# Side-chain swaps in a minibinder against an olfactomedin-like domain

A surface that mixes leucine, isoleucine and tyrosine with charged side chains poses a double problem: a binder has to cover the nonpolar groups without stranding the polar ones away from water. The site considered here, formed by strands and loops of an olfactomedin-like domain-containing protein from Onchocercidae, is such a surface. All structures and binding outcomes below are computed predictions, and none comes from a laboratory measurement.

Target sequence: IPIYKFSHSYLDLENDGGNLWILYHSVVDGTLKASLRDCVSLTERKSWILQFLDTKTIVNAFIACNHLYTITQNVTSNILNIIYDFGNDKFFDNIQEIGSWKRYGIPSSVQYDDTTKTINIFDNGIIYSIAVRM

Starting minibinder, 89 residues: MKKSDLLSLEELVEKNKKQTFEADEEEVKEVVESYLEKYKDQINYIGQLKKKGNSVIAFQFEGLLGIFLVMPFTDKKGKKRKRLNIAVD

Co-folded model of the target and the binder:
Amino acid sequence: IPIYKFSHSYLDLENDGGNLWILYHSVVDGTLKASLRDCVSLTERKSWILQFLDTKTIVNAFIACNHLYTITQNVTSNILNIIYDFGNDKFFDNIQEIGSWKRYGIPSSVQYDDTTKTINIFDNGIIYSIAVRM
Amino acid sequence: MKKSDLLSLEELVEKNKKQTFEADEEEVKEVVESYLEKYKDQINYIGQLKKKGNSVIAFQFEGLLGIFLVMPFTDKKGKKRKRLNIAVD
């Protein structure tokens, strides 16, 4: 199962200053899983099962400040959503849209930069940045 | 550590160990390919991804999550090399 809608990749990788996050679908039941590991030793510090997350509508995602953020799309816009709190092991009670910007195509690479508080996006050969409040 | 000292996936599982191998890019690539070829009928390949200079290959082996993580580094002599971290858990 591809990791996101329109993705050709079967996993996603995030690095947050010494920790490695791996997002993937279980080969057993297709459930989205997250694994947090030390980026040097690869010792698994914790894992999560994101059992109720429907990934069929997600075009990309990232992890920042122990939270899972997803990008979904409507006809005109990309929508940034906050979904899961890894610190408290729970979904947010309501999916919260925290930002949106004009849709151009499919954002195939998304990287959050905490220093500048921006999302760096690669979308059909175009590179751009979106300032976000998180 | 020398290439000949690399543990098999069975040994990593049995000894509950992780291993690190440092070499130039081509030698690390050869090691990764050698593991994948040796175990091609025993693993369930999940995928691979390159992001921010790192490369990850994920698979399942005997029901456990297996990871090859390749990271760039510069050694003390200024030479650009690669670090391969291998884990199965």

Each step makes several swaps in the best design so far, the incumbent, and is compared with it. Swapped residues always belong to the binder.

## Step 1: L49A, L65A and I67V

These swaps shorten three nonpolar side chains. L49 rests on target L11, D12 and L13, L65 on target Y24, and I67 on target I22, R37 and L42. When they are introduced, predicted binding declines.

The variant cannot be placed reliably on the target, so its contacts are unknown. Reduced nonpolar coverage is a plausible cause, though no single swap can be blamed. The starting design remains the incumbent.

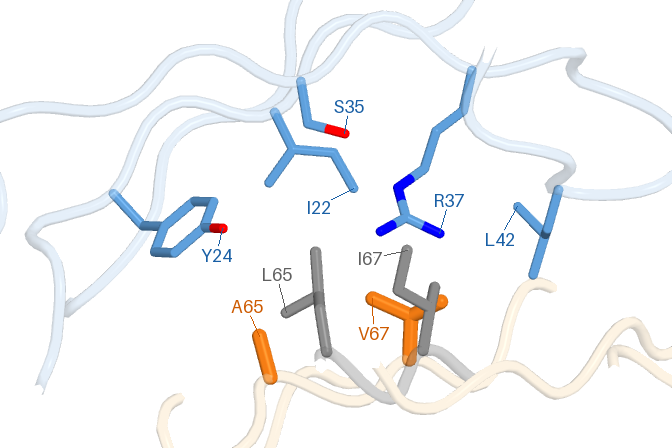
I67V and L65A near target I22, Y24, R37 and L42, with old side chains gray, new ones orange and target residues blue. Here and below, any dashes link polar atoms that lie close in one sampled model; the description keeps to bonds found in a majority of the models.

## Step 2: L49K and N85L

L49 covers target L11 through L13, while N85 hydrogen-bonds to the backbone of target V40 and touches L42. If both swaps are made, the binder is expected to bind about equally well, and the incumbent stays.

K49 still lies against target L11 and L13 and forms a salt bridge with D12, which binder K51 gives up. L85 trades the hydrogen bond for packing along target V40, S41 and L42. These exchanges may roughly cancel, with the methylene chain of lysine standing in for leucine.

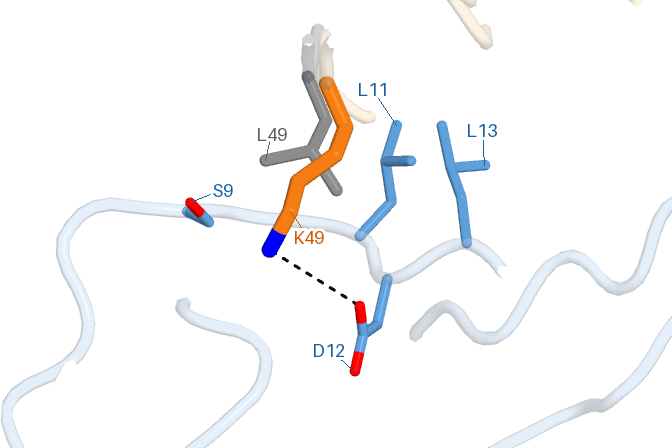
L49K beside target L11, D12 and L13.

## Step 3: K51E, Q60H and I86E

K51 forms salt bridges with target D12 and E14, touches L13 and hydrogen-bonds to its backbone. Q60 meets target V27, and I86 only grazes target L42. In short, the prediction is worse binding.

No dependable pose emerges, and the swaps are dropped. Glutamate at position 51 would face two acidic target residues, making repulsion a likely contributor.

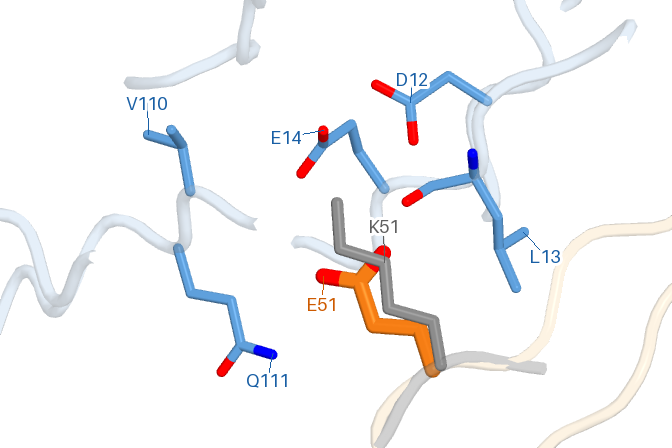
K51E, overlaid on the incumbent's pose, near target D12, L13 and E14.

## Step 4: L65V and I67V

Valines replace L65, which contacts target Y24, and I67, which contacts target I22, R37 and L42. The predicted outcome is a loss of affinity.

The binding geometry is uncertain, and the incumbent stands. Valine generally suits strands, so lost reach seems likelier than a disrupted strand. Unlike step 1, this variant keeps L49, indicating that trimming positions 65 and 67 together is costly in itself.

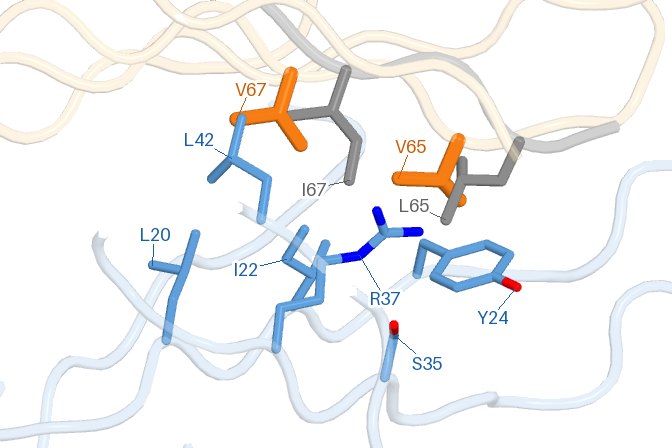
I67V and L65V near target I22, Y24, R37 and L42.

## Step 5: K51I and N85Y

Isoleucine removes the charge that K51 offers target D12 and E14, and tyrosine replaces the N85 amide bonded to target V40. For the binder carrying both, modelled association is disfavored relative to the incumbent.

The new contacts are unresolved, and neither swap is kept. The loss may reflect the missing polar bonds of lysine, the bulk of tyrosine, or both.

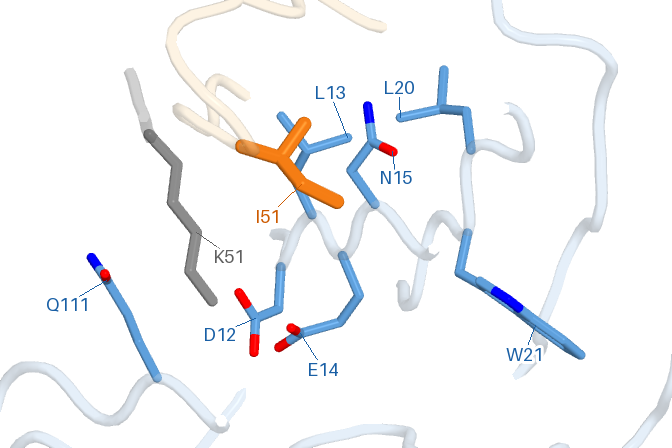
K51I, superimposed on the incumbent's pose, near target D12, L13 and E14.

## Step 6: N54Q and N85E

N54 makes only glancing contact with target N15, while N85 sits against target V40 and L42. With these swaps, computed binding is weakened relative to the incumbent, which is retained.

No clear pose is found. Glutamate normally cannot donate a side-chain hydrogen bond and is costly to bury, so it may suit this nonpolar loop poorly. The contribution of N54Q is not isolated.

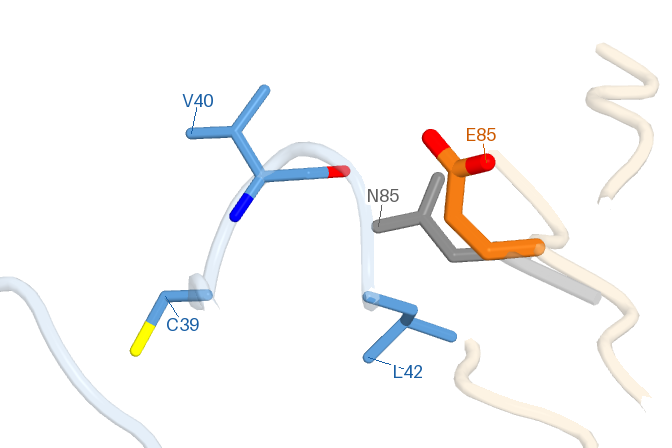
N85E beside target C39, V40 and L42.

## Step 7: G47A and L65Q

G47 brushes target Y10 and L11, and L65 leans on target Y24. When the two swaps enter the incumbent, predicted binding falls.

The variant has no settled placement and is set aside. Glutamine may be a poorer partner than leucine for the tyrosine ring, and the added methyl group at position 47 could also crowd the interface.

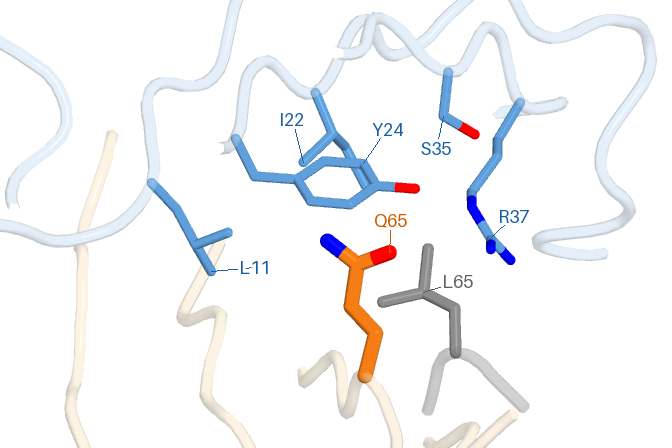
L65Q near target I22, Y24 and R37.

## Step 8: K18E and I46F

K18 lies against target L42 and T43, and I46 against target Y24. If the first is made acidic and the second aromatic, the binder is predicted to bind worse.

Without a trustworthy pose, the cause is conjectural. Phenylalanine may fit poorly beside target Y24, or glutamate may be repelled by nearby target E44. The incumbent is unchanged.

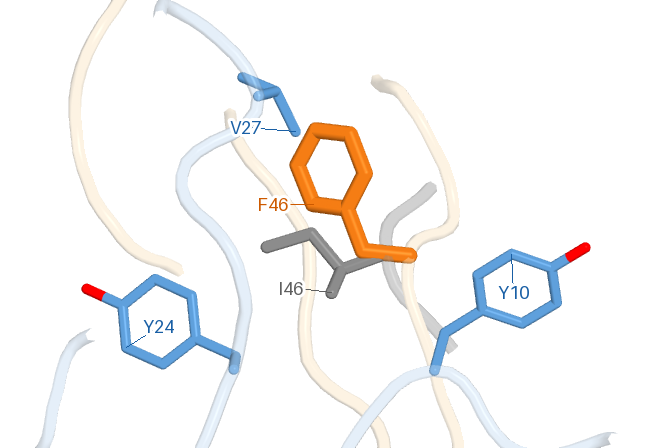
I46F, overlaid on the incumbent's pose, near target Y10, Y24 and V27.

## Step 9: A58Y and Q60M

A58 scarcely reaches target L11, and Q60 contacts target V27. In brief, the modelled result is weaker binding.

The new side chains cannot be located with confidence, and neither is kept. Tyrosine may need more room than position 58 offers, while methionine removes the hydrogen-bonding amide at position 60.

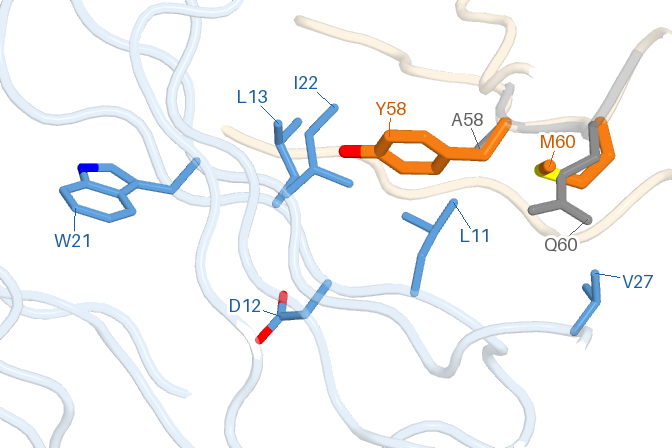
A58Y and Q60M, superimposed on the incumbent's pose, near target L11, I22 and V27.

## Step 10: A58Y and A87Q

Two alanines grow: A58, at the fringe of target L11, and A87, which sits on target L42. The predicted outcome for this pair is reduced affinity, so the incumbent stays.

The pose is again uncertain. A58Y appears in both this loss and the preceding one, which suggests crowding, although glutamine could separately disturb the fit against target L42.

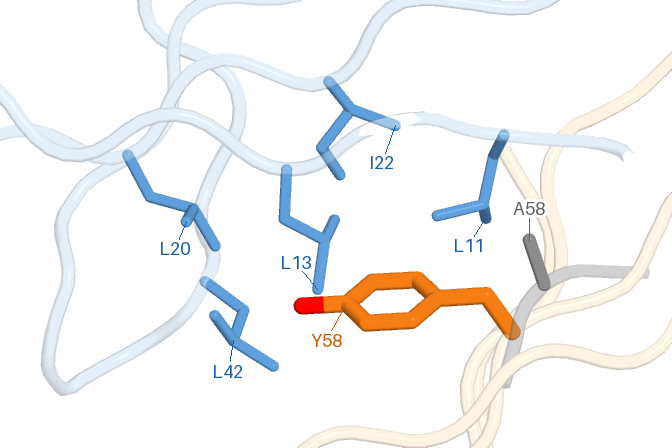
A58Y among target L11, L13, L20 and I22.

## Step 11: K18R and A58N

Arginine replaces K18, which touches target L42 and T43, and asparagine replaces A58, just within reach of target L11. For the binder carrying both, predicted association is strongly favored, and it becomes the incumbent.

The pose shifts, and N58 settles against target L11 and I22. Binder V56 now reaches target L20, while binder Q60 meets target Y24 and hydrogen-bonds to the backbone of H25. Binder K51 loses its packing with target L13 and its salt bridge to E14.

R18 lies near target R37, a pairing of like charges that does not explain the gain. The new seating may be responsible, but this step cannot apportion credit between the swaps.

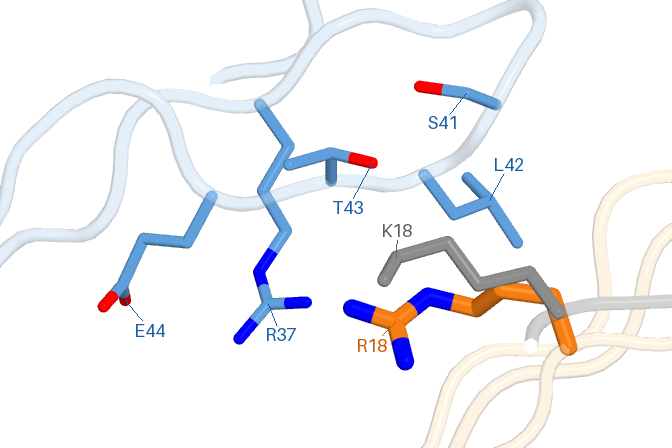
K18R near target R37, S41, L42 and T43.

## Step 12: R18K and L69M

R18, close to target R37, reverts to lysine, and L69, which rests on target C39 and L42, becomes methionine. Computed binding is greatly weakened relative to the incumbent, and both swaps are discarded.

No reliable pose remains even though N58 is present. The guanidinium group of arginine, which can donate hydrogen bonds in several directions, may help hold the shifted pose, but L69M confounds the comparison.

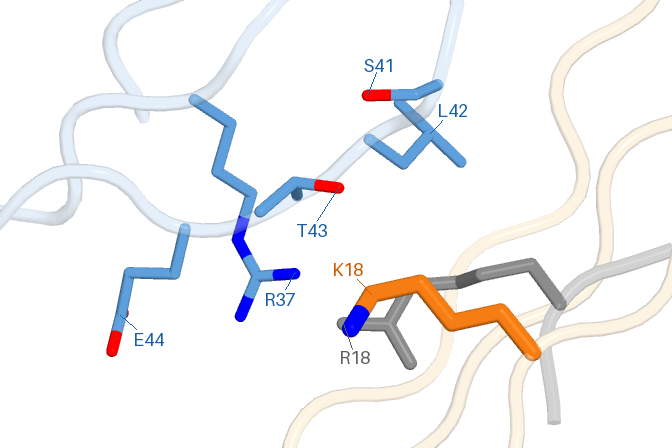
R18K near target R37, S41, L42 and T43.

## Step 13: L69I and D89Y

L69 contacts target C39 and L42, and D89 forms a salt bridge with target R37. When these swaps are introduced, predicted binding declines sharply.

The complex is poorly defined, and the incumbent stands. Tyrosine cannot supply the salt bridge, whose negative charge may also ease the proximity of binder R18 to target R37. The different branching of isoleucine could add a packing cost.

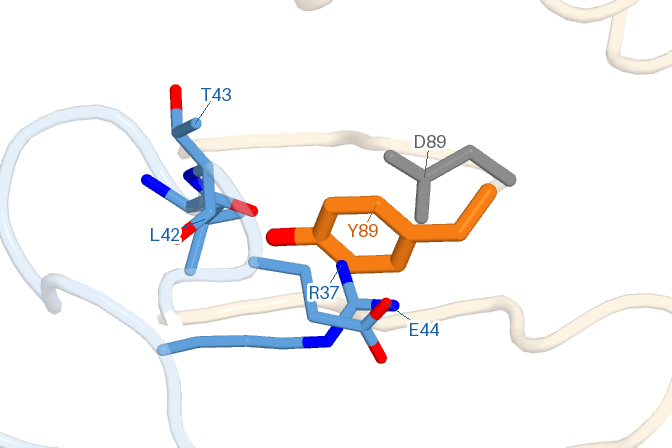
D89Y, overlaid on the incumbent's pose, near target R37, L42 and E44.

## Step 14: N44F and L69M

N44 touches target V27, and L69 lies against target C39 and L42. If both swaps are made, the binder is expected to bind better, and this variant becomes the incumbent.

F44 offers target V27 a nonpolar ring in place of an amide. M69 keeps both leucine contacts and extends to target L20, while binder K51 regains its packing with target L13. Fuller hydrophobic coverage probably helps, though neither swap is isolated. Since methionine is tolerated here, R18K becomes the likelier cause of the loss in step 12.

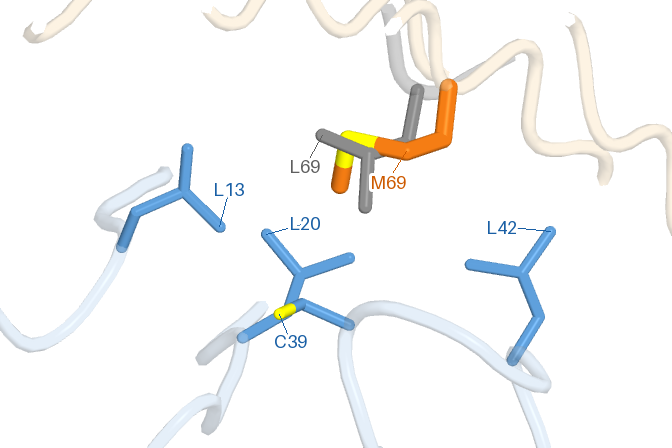
L69M among target L13, L20, C39 and L42.

## Step 15: M69Q, M71T and N85S

M69 contacts target L20, C39 and L42, M71 contacts target C39 and V40, and N85 bonds to the backbone of target V40. In short, the prediction is far worse binding.

The variant finds no convincing pose and is dropped. All three positions face the same largely nonpolar target loop, which smaller or more polar side chains probably cover poorly.

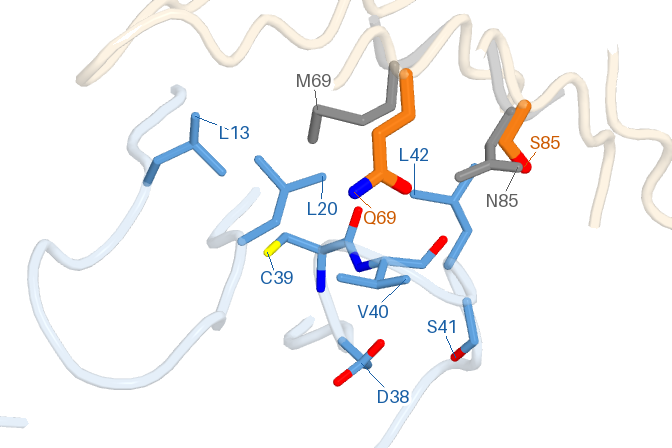
M69Q and N85S, superimposed on the incumbent's pose, near target L20, C39, V40 and L42.

## Step 16: Q42E, N58A and N85L

Binder Q42 sits in a loop with no consistent target contact. N58 touches target L11 and I22, and N85 bonds to the backbone of target V40 and touches L42. The predicted outcome is a gain of affinity, and all three swaps are carried forward.

E42 likewise has no steady partner, A58 retains contact with target I22, and L85 lies on target S41 and L42. Leucine may suit this loop, but it came with no net gain in step 2, and the contacts do not establish which swap helps. Asparagine at position 58 is dispensable here, pointing toward K18R as the more important swap of step 11.

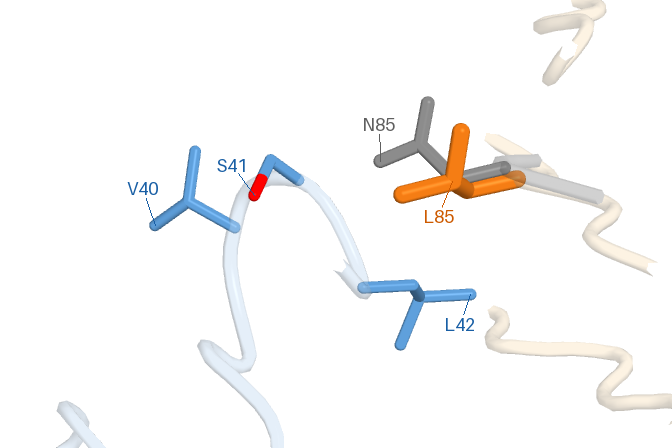
N85L beside target V40, S41 and L42.

## The design carrying K18R, Q42E, N44F, L69M and N85L

The step 16 variant is the best overall. It is predicted to bind far better than the starting design, and its interface is modelled with confidence.

Final sequence: MKKSDLLSLEELVEKNKRQTFEADEEEVKEVVESYLEKYKDEIFYIGQLKKKGNSVIAFQFEGLLGIFMVMPFTDKKGKKRKRLLIAVD

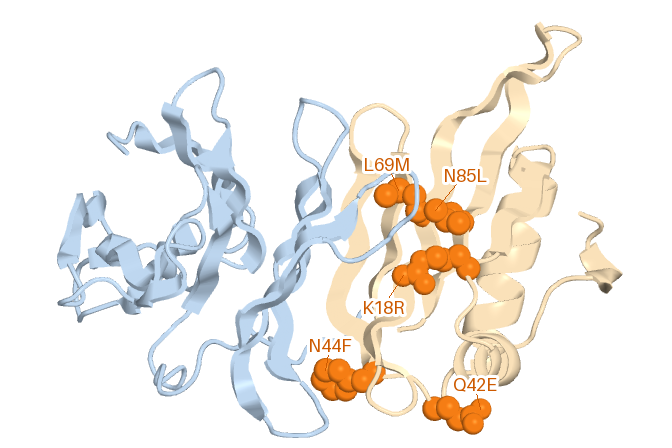
The whole final complex, with the target pale blue, the binder pale orange and side chains that differ from the start as orange spheres.

The predictions favor a binder whose strands present a broad nonpolar face. Binder I46, L65 and I67 together cover target I22 and Y24, binder L49 and V56 cover target L11 and L13, and binder F44 meets target V27. Binder I67, M69, L85 and A87 gather around target L42. Medium-sized aliphatic side chains and methionine do most of this work, while position 58 accepts alanine or asparagine.

Around that face, they favor specific polar partners. In the final model, binder R18 hydrogen-bonds to the backbone of target S41 and L42, and binder Q60 to that of target H25 and V27. Binder K51 pairs with target D12 and bonds to L13 and N15, while binder D89 pairs with target R37.

Because the swaps come in groups, preferences at single positions remain inferences. With that limit, the predictions disfavor trimming binder positions 65 and 67, placing aromatic rings at 46, 58 or 85, making 65, 69 or 71 polar, putting an acid at 85, and giving up R18, K51 or D89.